# A nanobody interface on a bacterial DUF493 protein

A lone tryptophan marks the binding site on this bacterial DUF493 domain-containing protein. It belongs to a set of strands bearing aliphatic side chains and lysines, bordered by a polar, arginine-containing loop.

Target sequence: MTTQPPDPKLTMVYPCAWVFKVIGADPAALRAAAAEVFGDTPCAISTSNSSRTGRYHCLNLQVAVADEATRQTFHHQLKQHAAVKLVL

Starting nanobody (VHH): QVQLVESGGGLVQAGASLRLSCAASGSLSDIRVGLMGWYRQAPGKQRELVAAIDTDGTVLNYADSVKGRFTISRDRAKNMVYLQMNSLKPEDTAVYYCNFQYLTDSETGNSWGQGTQVTVSS

Predicted complex (target, then binder):
């Protein structure tokens, strides 16, 4: 019975840090959206460049994702949130 | 409106390299923040993100399957985004699309190119 791992590159990449960039008008609401979507999943939040008028705020949300399905689920949930104008 | 034109696809053998280019044109000066990315779609599969770079030049993400083999970069002066694809594998076979999602002071935009075919034979 062989004990070879299925694919070495898969074992090297998970869990993987992923960065979502979210843009919206209210930075407190963006932080609340991140908390709602990620729940107990740790999320490192940093600010990103705002628009020149200051009308929009950008946050980078770094989370560990276990697989592509989880990443897509988080992206979809952020995109559907009322506070989020755009997920990049 | 922003237009995107991809180039650089082709048929190559496994282990080879290709460099994809995406030329952006149009109303670029109004853009305040955005994300340019490469996506790919293999037959019968959903379009998936490959790599993404923001308008400040910061690489945000790579798909796990391409990490260490693909590099996204841009030339801001020429409004170009590149995808250097090394150590190509048959599973990289797909149509590759350039995408630009952006925000101006007045609107959001989401532009796609027409795609370029990459075929990797074993």
């Amino acid at each position: 019975m062989t004990t070879q791992p299925p694919d070495p590159k898969l074992t090297m990449v998970y869990p993987c840090a992923w960065v979502f960039k979210v843009i919206g008008a209210d930075p407190a609401a963006l932080r609340a959206a991140a908390a709602e979507v990620f729940g107990d999943t740790p999320c490192a939040i940093s600010t990103s460049n705002s628009s020149r008028t200051g009308r929009y705020h950008c946050l980078n949300l770094q989370v560990a994702v276990a697989d592509e399905a989880t990443r897509q689920t988080f992206h979809h949930q952020l995109k559907q949130h009322a506070a989020v104008k755009l997920v990049l | 409106q922003v237009q995107l034109v991809e180039s650089g696809g082709g048929l190559v053998q496994a282990g080879a390299s290709l460099r994809l280019s995406c030329a952006a044109s149009g109303s670029l000066s109004d853009i305040r923040v955005g994300l340019m990315g490469w996506y790919r779609q293999a037959p019968g599969k959903q379009r998936e993100l490959v790599a993404a770079i923001d308008t400040d030049g910061t690489v945000l993400n790579y798909a796990d399957s391409v990490k260490g083999r693909f590099t996204i970069s841009r030339d801001r002066a020429k409004n170009m985004v590149y995808l250097q694809m090394n150590s190509l594998k048959p599973e990289d076979t797909a149509v590759y699309y350039c995408n630009f999602q952006y925000l101006t002071d007045s609107e959001t935009g989401n532009s796609w190119g027409q795609g370029t075919q990459v075929t990797v034979s074993s």

All structures and binding effects described here come from computation rather than experiment. Numbering runs sequentially along each chain, not by an antibody scheme. Each round changes the current lead, initially the starting nanobody, and is judged against it.

## The strand surface and its bordering loop

In round 1, the complex with N61L is predicted to be looser than with the current lead. In CDR2, Asn61 rests against target Trp18 and Val19 and hydrogen-bonds to the Val19 backbone. Leucine yields no reliable pose; its branched, nonpolar bulk may fit poorly beside this strand.

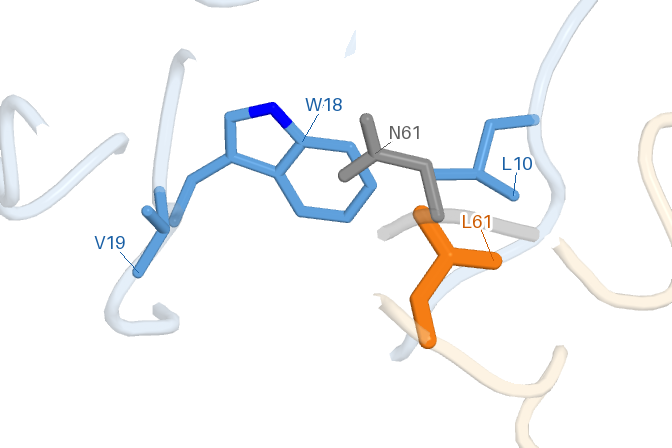
N61L beside target Trp18 and Val19, with the old side chain gray, the new one orange and target residues blue. Only one of the repeated predictions is pictured each time, with dashes for its possible hydrogen bonds; the description keeps to bonds found in a majority of the models.

Round 2, R32Y, has no appreciable expected effect on affinity and is not kept. In CDR1, Arg32 lies near the like-charged target Arg52, whereas tyrosine meets target Thr53 and Tyr56. The pose shifts and binder Gln101 leaves target Leu88, perhaps offsetting any relief from repulsion.

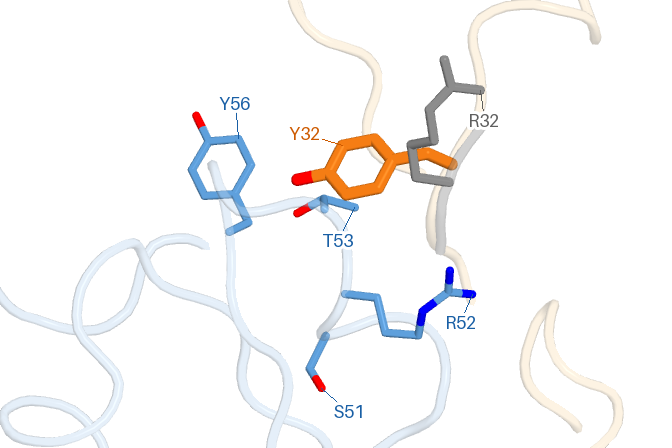
R32Y with target Arg52, Thr53 and Tyr56.

With G34L in round 3, the binder is predicted to underperform the current lead. Gly34 of CDR1 only grazes target Leu88, and the variant cannot be placed confidently, suggesting little room for a large side chain.

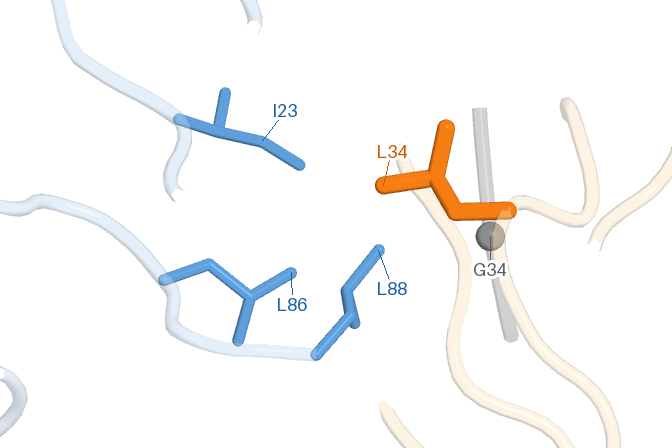
G34L overlaid on the earlier pose, with target Ile23, Leu86 and Leu88.

For D54N in round 4, modelled binding deteriorates. Asp54 of CDR2 forms a salt bridge with target Lys21. Asparagine is similar in size but neutral and gives no dependable pose, which points to the charge as the useful feature.

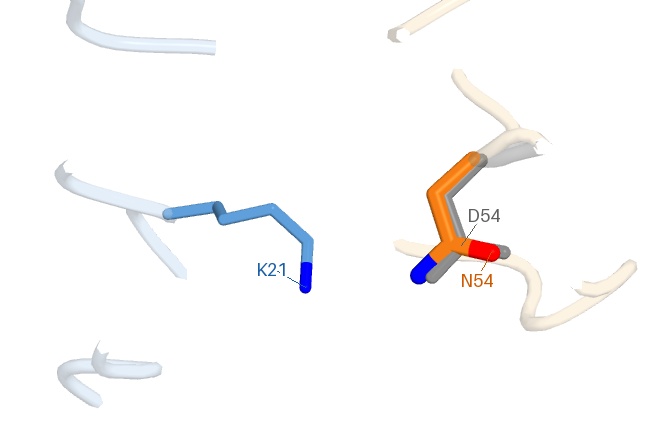
D54N overlaid on the earlier pose, with target Lys21.

Round 5, Y102L, gives a looser predicted complex. Tyr102 of CDR3 merely brushes target Leu86, yet leucine leaves the pose uncertain. So slight a contact does not explain the loss.

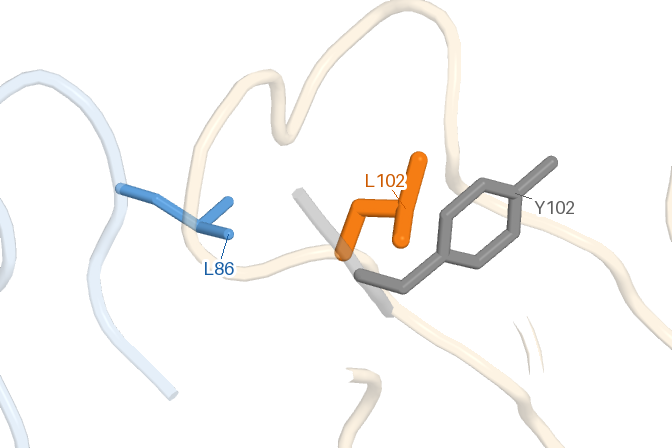
Y102L overlaid on the earlier pose, with target Leu86.

In round 6, the computed effect of G34A+L35Y+D105L is detrimental. Binder Gly34 and Leu35 face target Leu88, while the backbone of binder Asp105 bonds to target Arg55. No clear pose emerges, and either added bulk in CDR1 or lost polarity in CDR3 could be responsible.

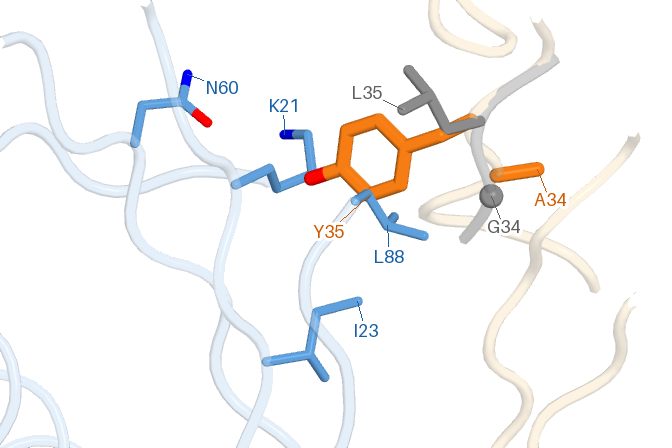
L35Y+G34A overlaid on the earlier pose, with target Lys21, Ile23 and Leu88.

The binder with R32I+L103F, round 7, is predicted to roughly match the current lead, which stays. In a shifted pose, binder Ile32 touches target Ser51 and avoids the like-charge pairing. Binder Phe103 keeps leucine's contacts with target Ile23 and Tyr56 and adds Lys85 and Leu86, without evident net benefit.

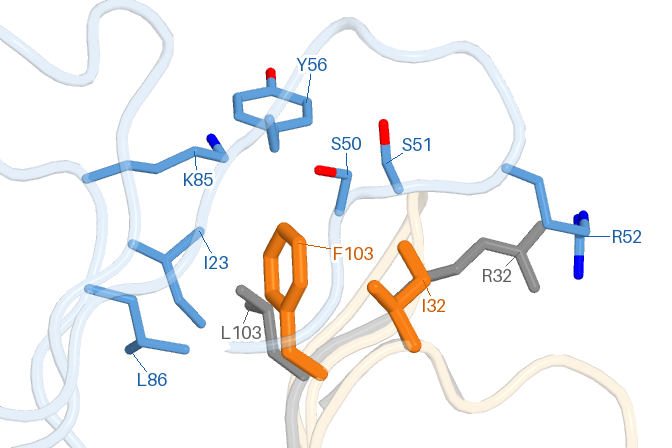
L103F+R32I with target Ile23, Ser51, Tyr56 and Leu86, the old binder overlaid on the new pose.

## Around target Ile23, Asn49 and Leu88

For V33I in round 8, predicted binding improves greatly, and the variant becomes the current lead. Val33 of CDR1 contacts target Ile23 and Cys58; isoleucine, one carbon larger, also reaches target Asn49, Ser50, Ser51 and Tyr56. As the pose shifts, binder Asp30 forms a salt bridge with target Arg52, while binder Arg32 escapes that residue's charge and hydrogen-bonds with target Asn49 and Ser50. Binder Asp64 loses target Cys16. Fuller nonpolar packing appears to seat CDR1 where its polar groups find partners.

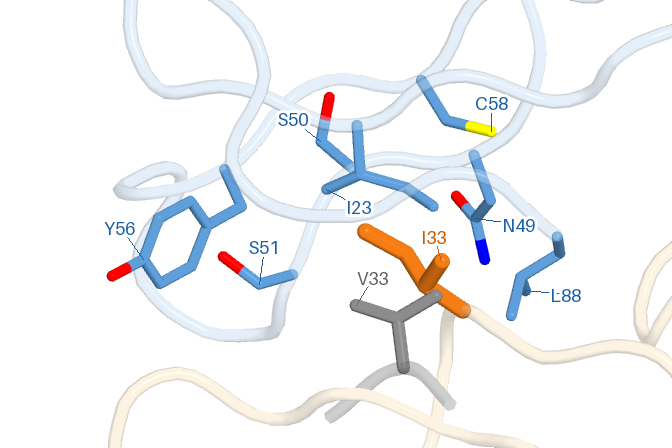
V33I among target Ile23, Asn49, Ser50, Tyr56 and Cys58.

In round 9, the complex with D56E+Y102W is predicted to be tighter, and both changes are carried forward. Asp56 of CDR2 hydrogen-bonds to target Ser48 and the Asn49 backbone; glutamate keeps the first bond and lies against Asn49. The pose moves, and binder Asp64 loses a contact with target Met12. Neither residue at binder position 102 contacts the target steadily. Glutamate's reach may help, but the two contributions cannot be separated.

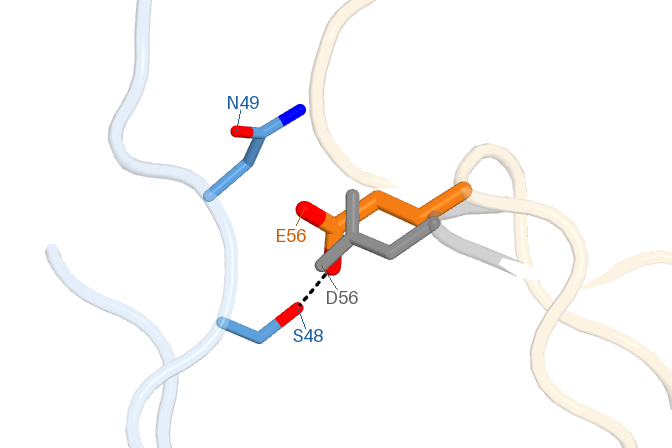
D56E with target Ser48 and Asn49.

Round 10, L35F, is expected to harm affinity. Both side chains rest on target Leu88, but binder Leu60 loses its contact with target Lys21. In this background, the ring may disturb packing nearby.

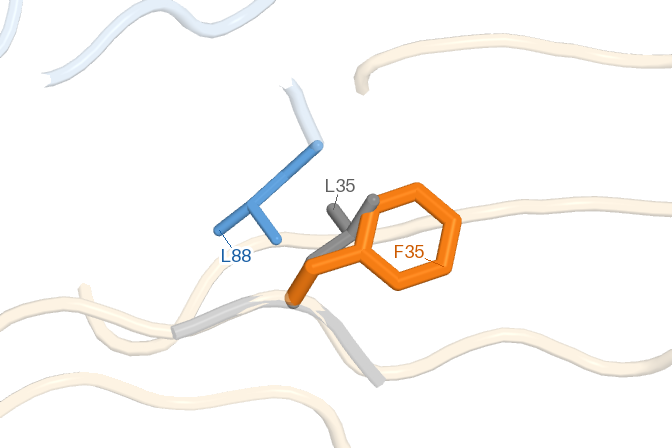
L35F with target Leu88.

The binder with L35F+N61G+S106D, round 11, is predicted to outbind the current lead and replaces it. Binder Phe35 stays on target Leu88. Gly61 gives up asparagine's hydrogen bond and only skims target Ala17 and Trp18, but its neighbour Leu60 gains a backbone-to-backbone bond with target Val19. Binder Arg32 and Lys67 gain contacts with target Ser51 and Cys16, respectively, while position 106 has no steady partner before or after. Glycine may let the backbones approach in a way that leucine at 61 does not. Since L35F alone is unfavorable, its companions apparently compensate, though neither is tested separately.

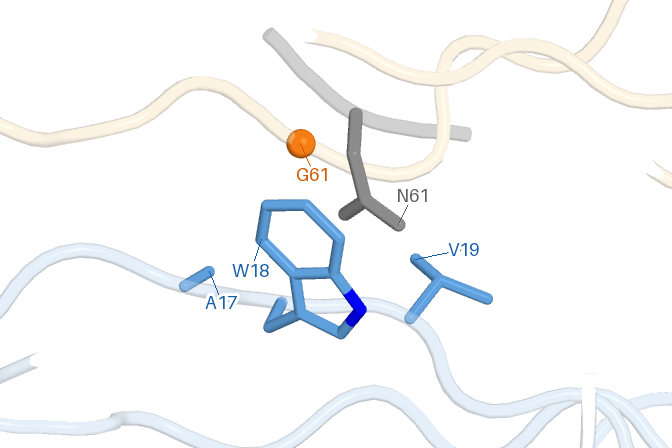
N61G with target Ala17, Trp18 and Val19.

## The CDRs along target Lys21 and Ser48 to Arg55

For I33T+D54E+D105K in round 12, predicted binding deteriorates sharply, with no reliable pose. Threonine brings a hydroxyl toward target Ile23 and Cys58, and glutamate lengthens the partner of target Lys21. Lysine reverses the charge of binder Asp105, which now hydrogen-bonds to Ser51 and Thr53 in the target's basic loop. Any of these could contribute.

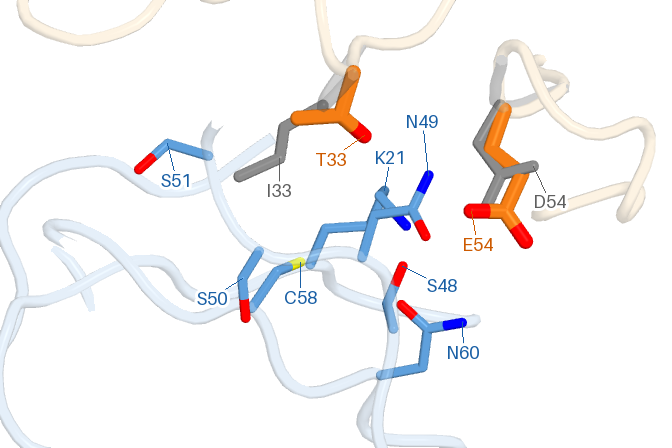
I33T+D54E overlaid on the earlier pose, with target Lys21, Asn49 and Cys58.

Round 13, D30Q+R32S+G34E, gives a far looser predicted complex of uncertain geometry. Glutamine cannot supply Asp30's salt bridge to target Arg52, and serine is probably too short to copy Arg32's packing along target Asn49, Ser51 and Arg52. Glutamate may also crowd the space beside target Leu88.

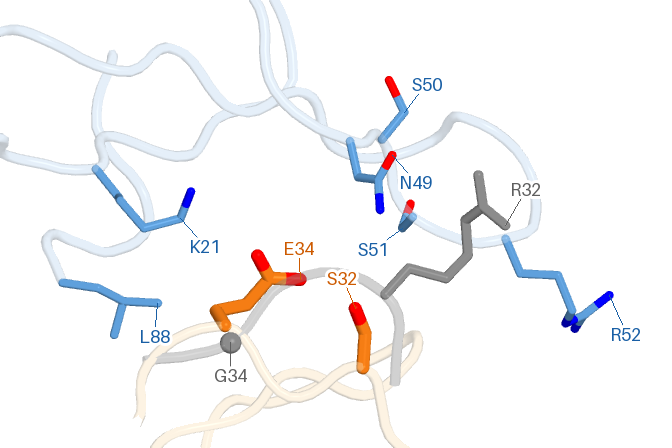
R32S+G34E overlaid on the earlier pose, with target Asn49, Arg52 and Leu88.

In round 14, the computed effect of I33F+E56D is strongly detrimental, and no trustworthy pose results. Phenylalanine may overfill isoleucine's space by target Ile23 and Cys58. Aspartate, workable in earlier leads, shortens a side chain that now bonds to both target Ser48 and Asn49.

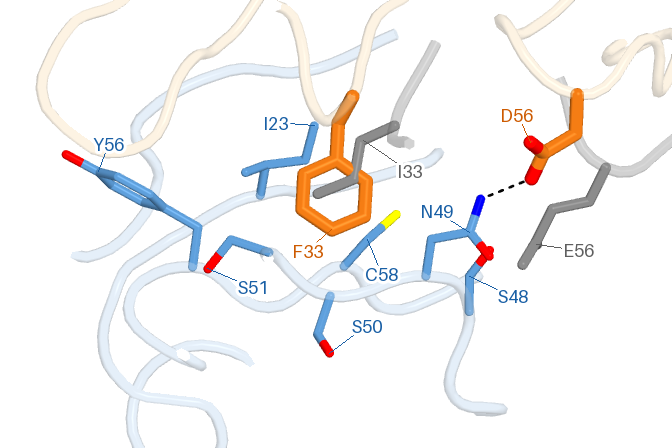
I33F+E56D with target Ile23, Ser48, Asn49 and Cys58.

The binder with I33L+F35G+L103N, round 16's companion in neither position nor chemistry, is a separate variant from that of round 15, E56Q+D105Q, which is predicted to fall far short of the current lead. The two binder acids hydrogen-bond to target Ser48 and Asn49, and to Ser51 and Thr53, respectively. Glutamine can also form such bonds, yet the pose becomes uncertain, suggesting that charge or precise geometry matters at one or both positions.

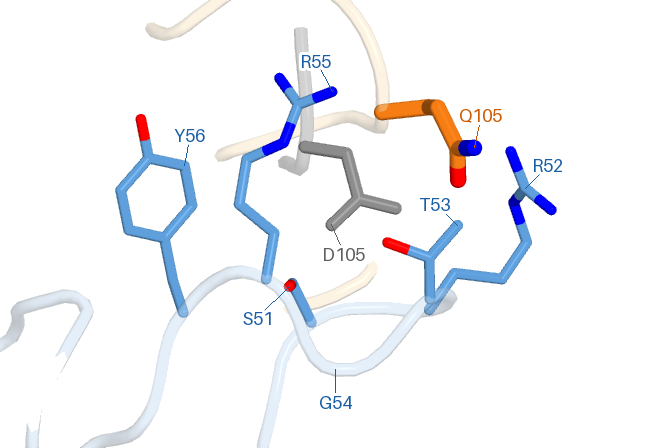
D105Q overlaid on the earlier pose, with target Ser51, Thr53 and Arg55.

For I33L+F35G+L103N in round 16, modelled binding worsens greatly, leaving no convincing pose. Leucine alters the branching at 33, glycine removes the ring covering target Leu88, and asparagine puts an amide where Leu103 meets target Ile23, Tyr56, Lys85 and Leu86. Lost hydrophobic packing is a plausible cause.

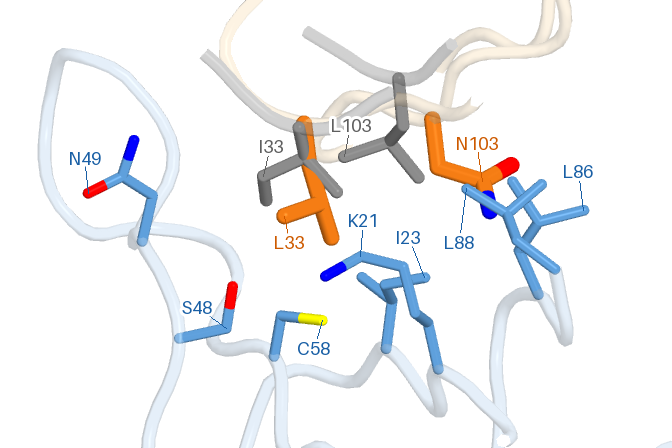
I33L+L103N overlaid on the earlier pose, with target Ile23, Cys58 and Leu86.

In round 17, the complex with L28I+E56G+L60M is predicted to be much looser. Binder position 28 still lacks steady contact, and Met60 preserves leucine's interactions with target Val19 and Lys21. Gly56, however, loses the bonds to target Ser48 and Asn49, and binder Arg32 leaves target Ser51. Removing the glutamate is the likeliest cause, although it is not isolated.

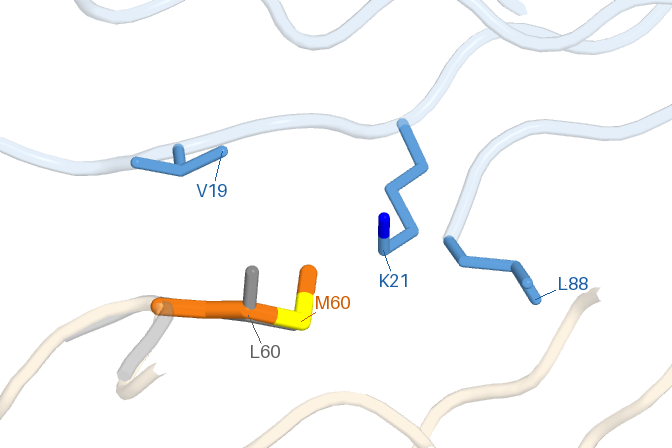
L60M with target Val19, Lys21 and Leu88.

Round 18, E56Y, is expected to damage affinity severely, and the variant has no dependable placement. A bulky, neutral ring presumably cannot reproduce the carboxylate's hydrogen bonds to target Ser48 and Asn49.

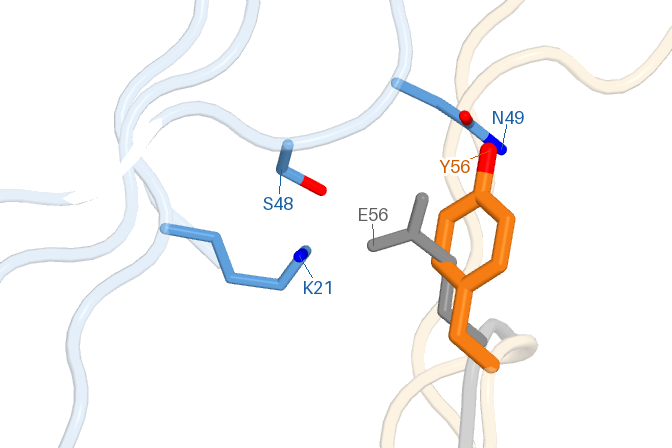
E56Y overlaid on the earlier pose, with target Lys21, Ser48 and Asn49.

With F35L+L60R+D105F in round 19, the binder trails the current lead by a wide predicted margin, and its pose is unresolved. Leucine at 35 contacts target Leu88 in earlier leads, so the other changes are more suspect. Arginine brings positive charge to where Leu60 meets target Lys21, and phenylalanine cannot make Asp105's side-chain bonds to the target loop.

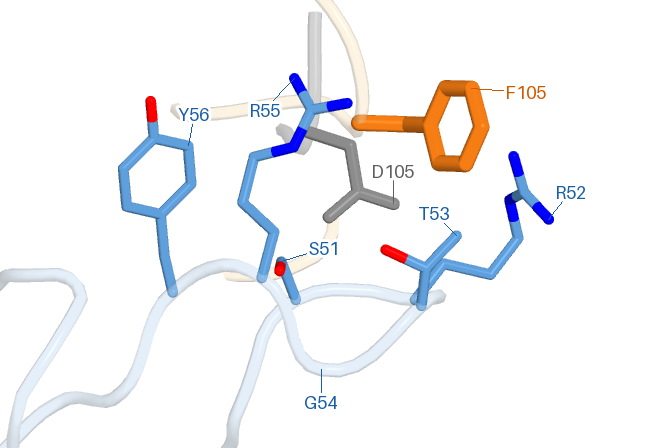
D105F overlaid on the earlier pose, with target Ser51, Thr53 and Arg55.

## The interface as a whole

The best design is that of round 11, carrying V33I+L35F+D56E+N61G+Y102W+S106D. It is predicted to bind far better than the start, through a confidently modelled interface.

Final sequence: QVQLVESGGGLVQAGASLRLSCAASGSLSDIRIGFMGWYRQAPGKQRELVAAIDTEGTVLGYADSVKGRFTISRDRAKNMVYLQMNSLKPEDTAVYYCNFQWLTDDETGNSWGQGTQVTVSS

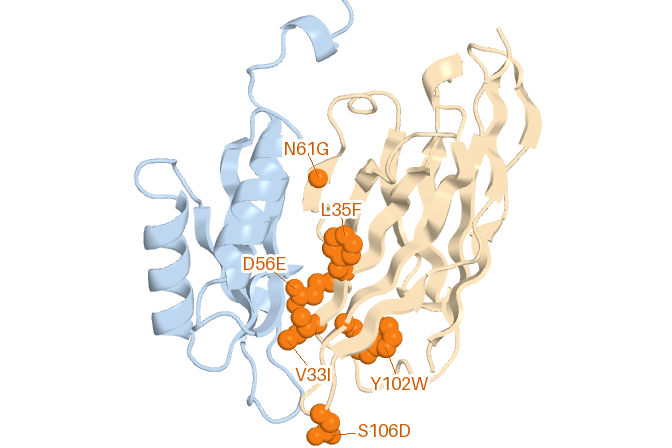
The final complex, with the target pale blue, the binder pale orange and side chains that differ from the start as orange spheres.

The predictions favor closely fitted hydrophobic side chains over the target's strands. The clearest case is binder Ile33, against target Ile23 and Cys58. Binder Leu103 covers target Ile23, Tyr56 and Leu86; Phe35 and Gln101 cover target Leu88; and Leu49 and Ala52 meet target Trp18. Binder Leu60 lies on target Val19 and Lys21 and pairs with the Val19 backbone. Phe35 is favored only in the company of Gly61 and Asp106.

Around this packing, the predictions favor acids on the binder: Asp54 for target Lys21, Asp30 for target Arg52, Glu56 for target Ser48 and Asn49, and Asp105 for target Ser51 and Thr53. Single changes argue against neutralizing Asp54, placing tyrosine at 56, or placing leucine at 34, 61 or 102. Combined changes suggest, less firmly, avoiding polar, aromatic or differently branched residues at 33, positive charge at 60, and loss of the acids at 30, 56 and 105.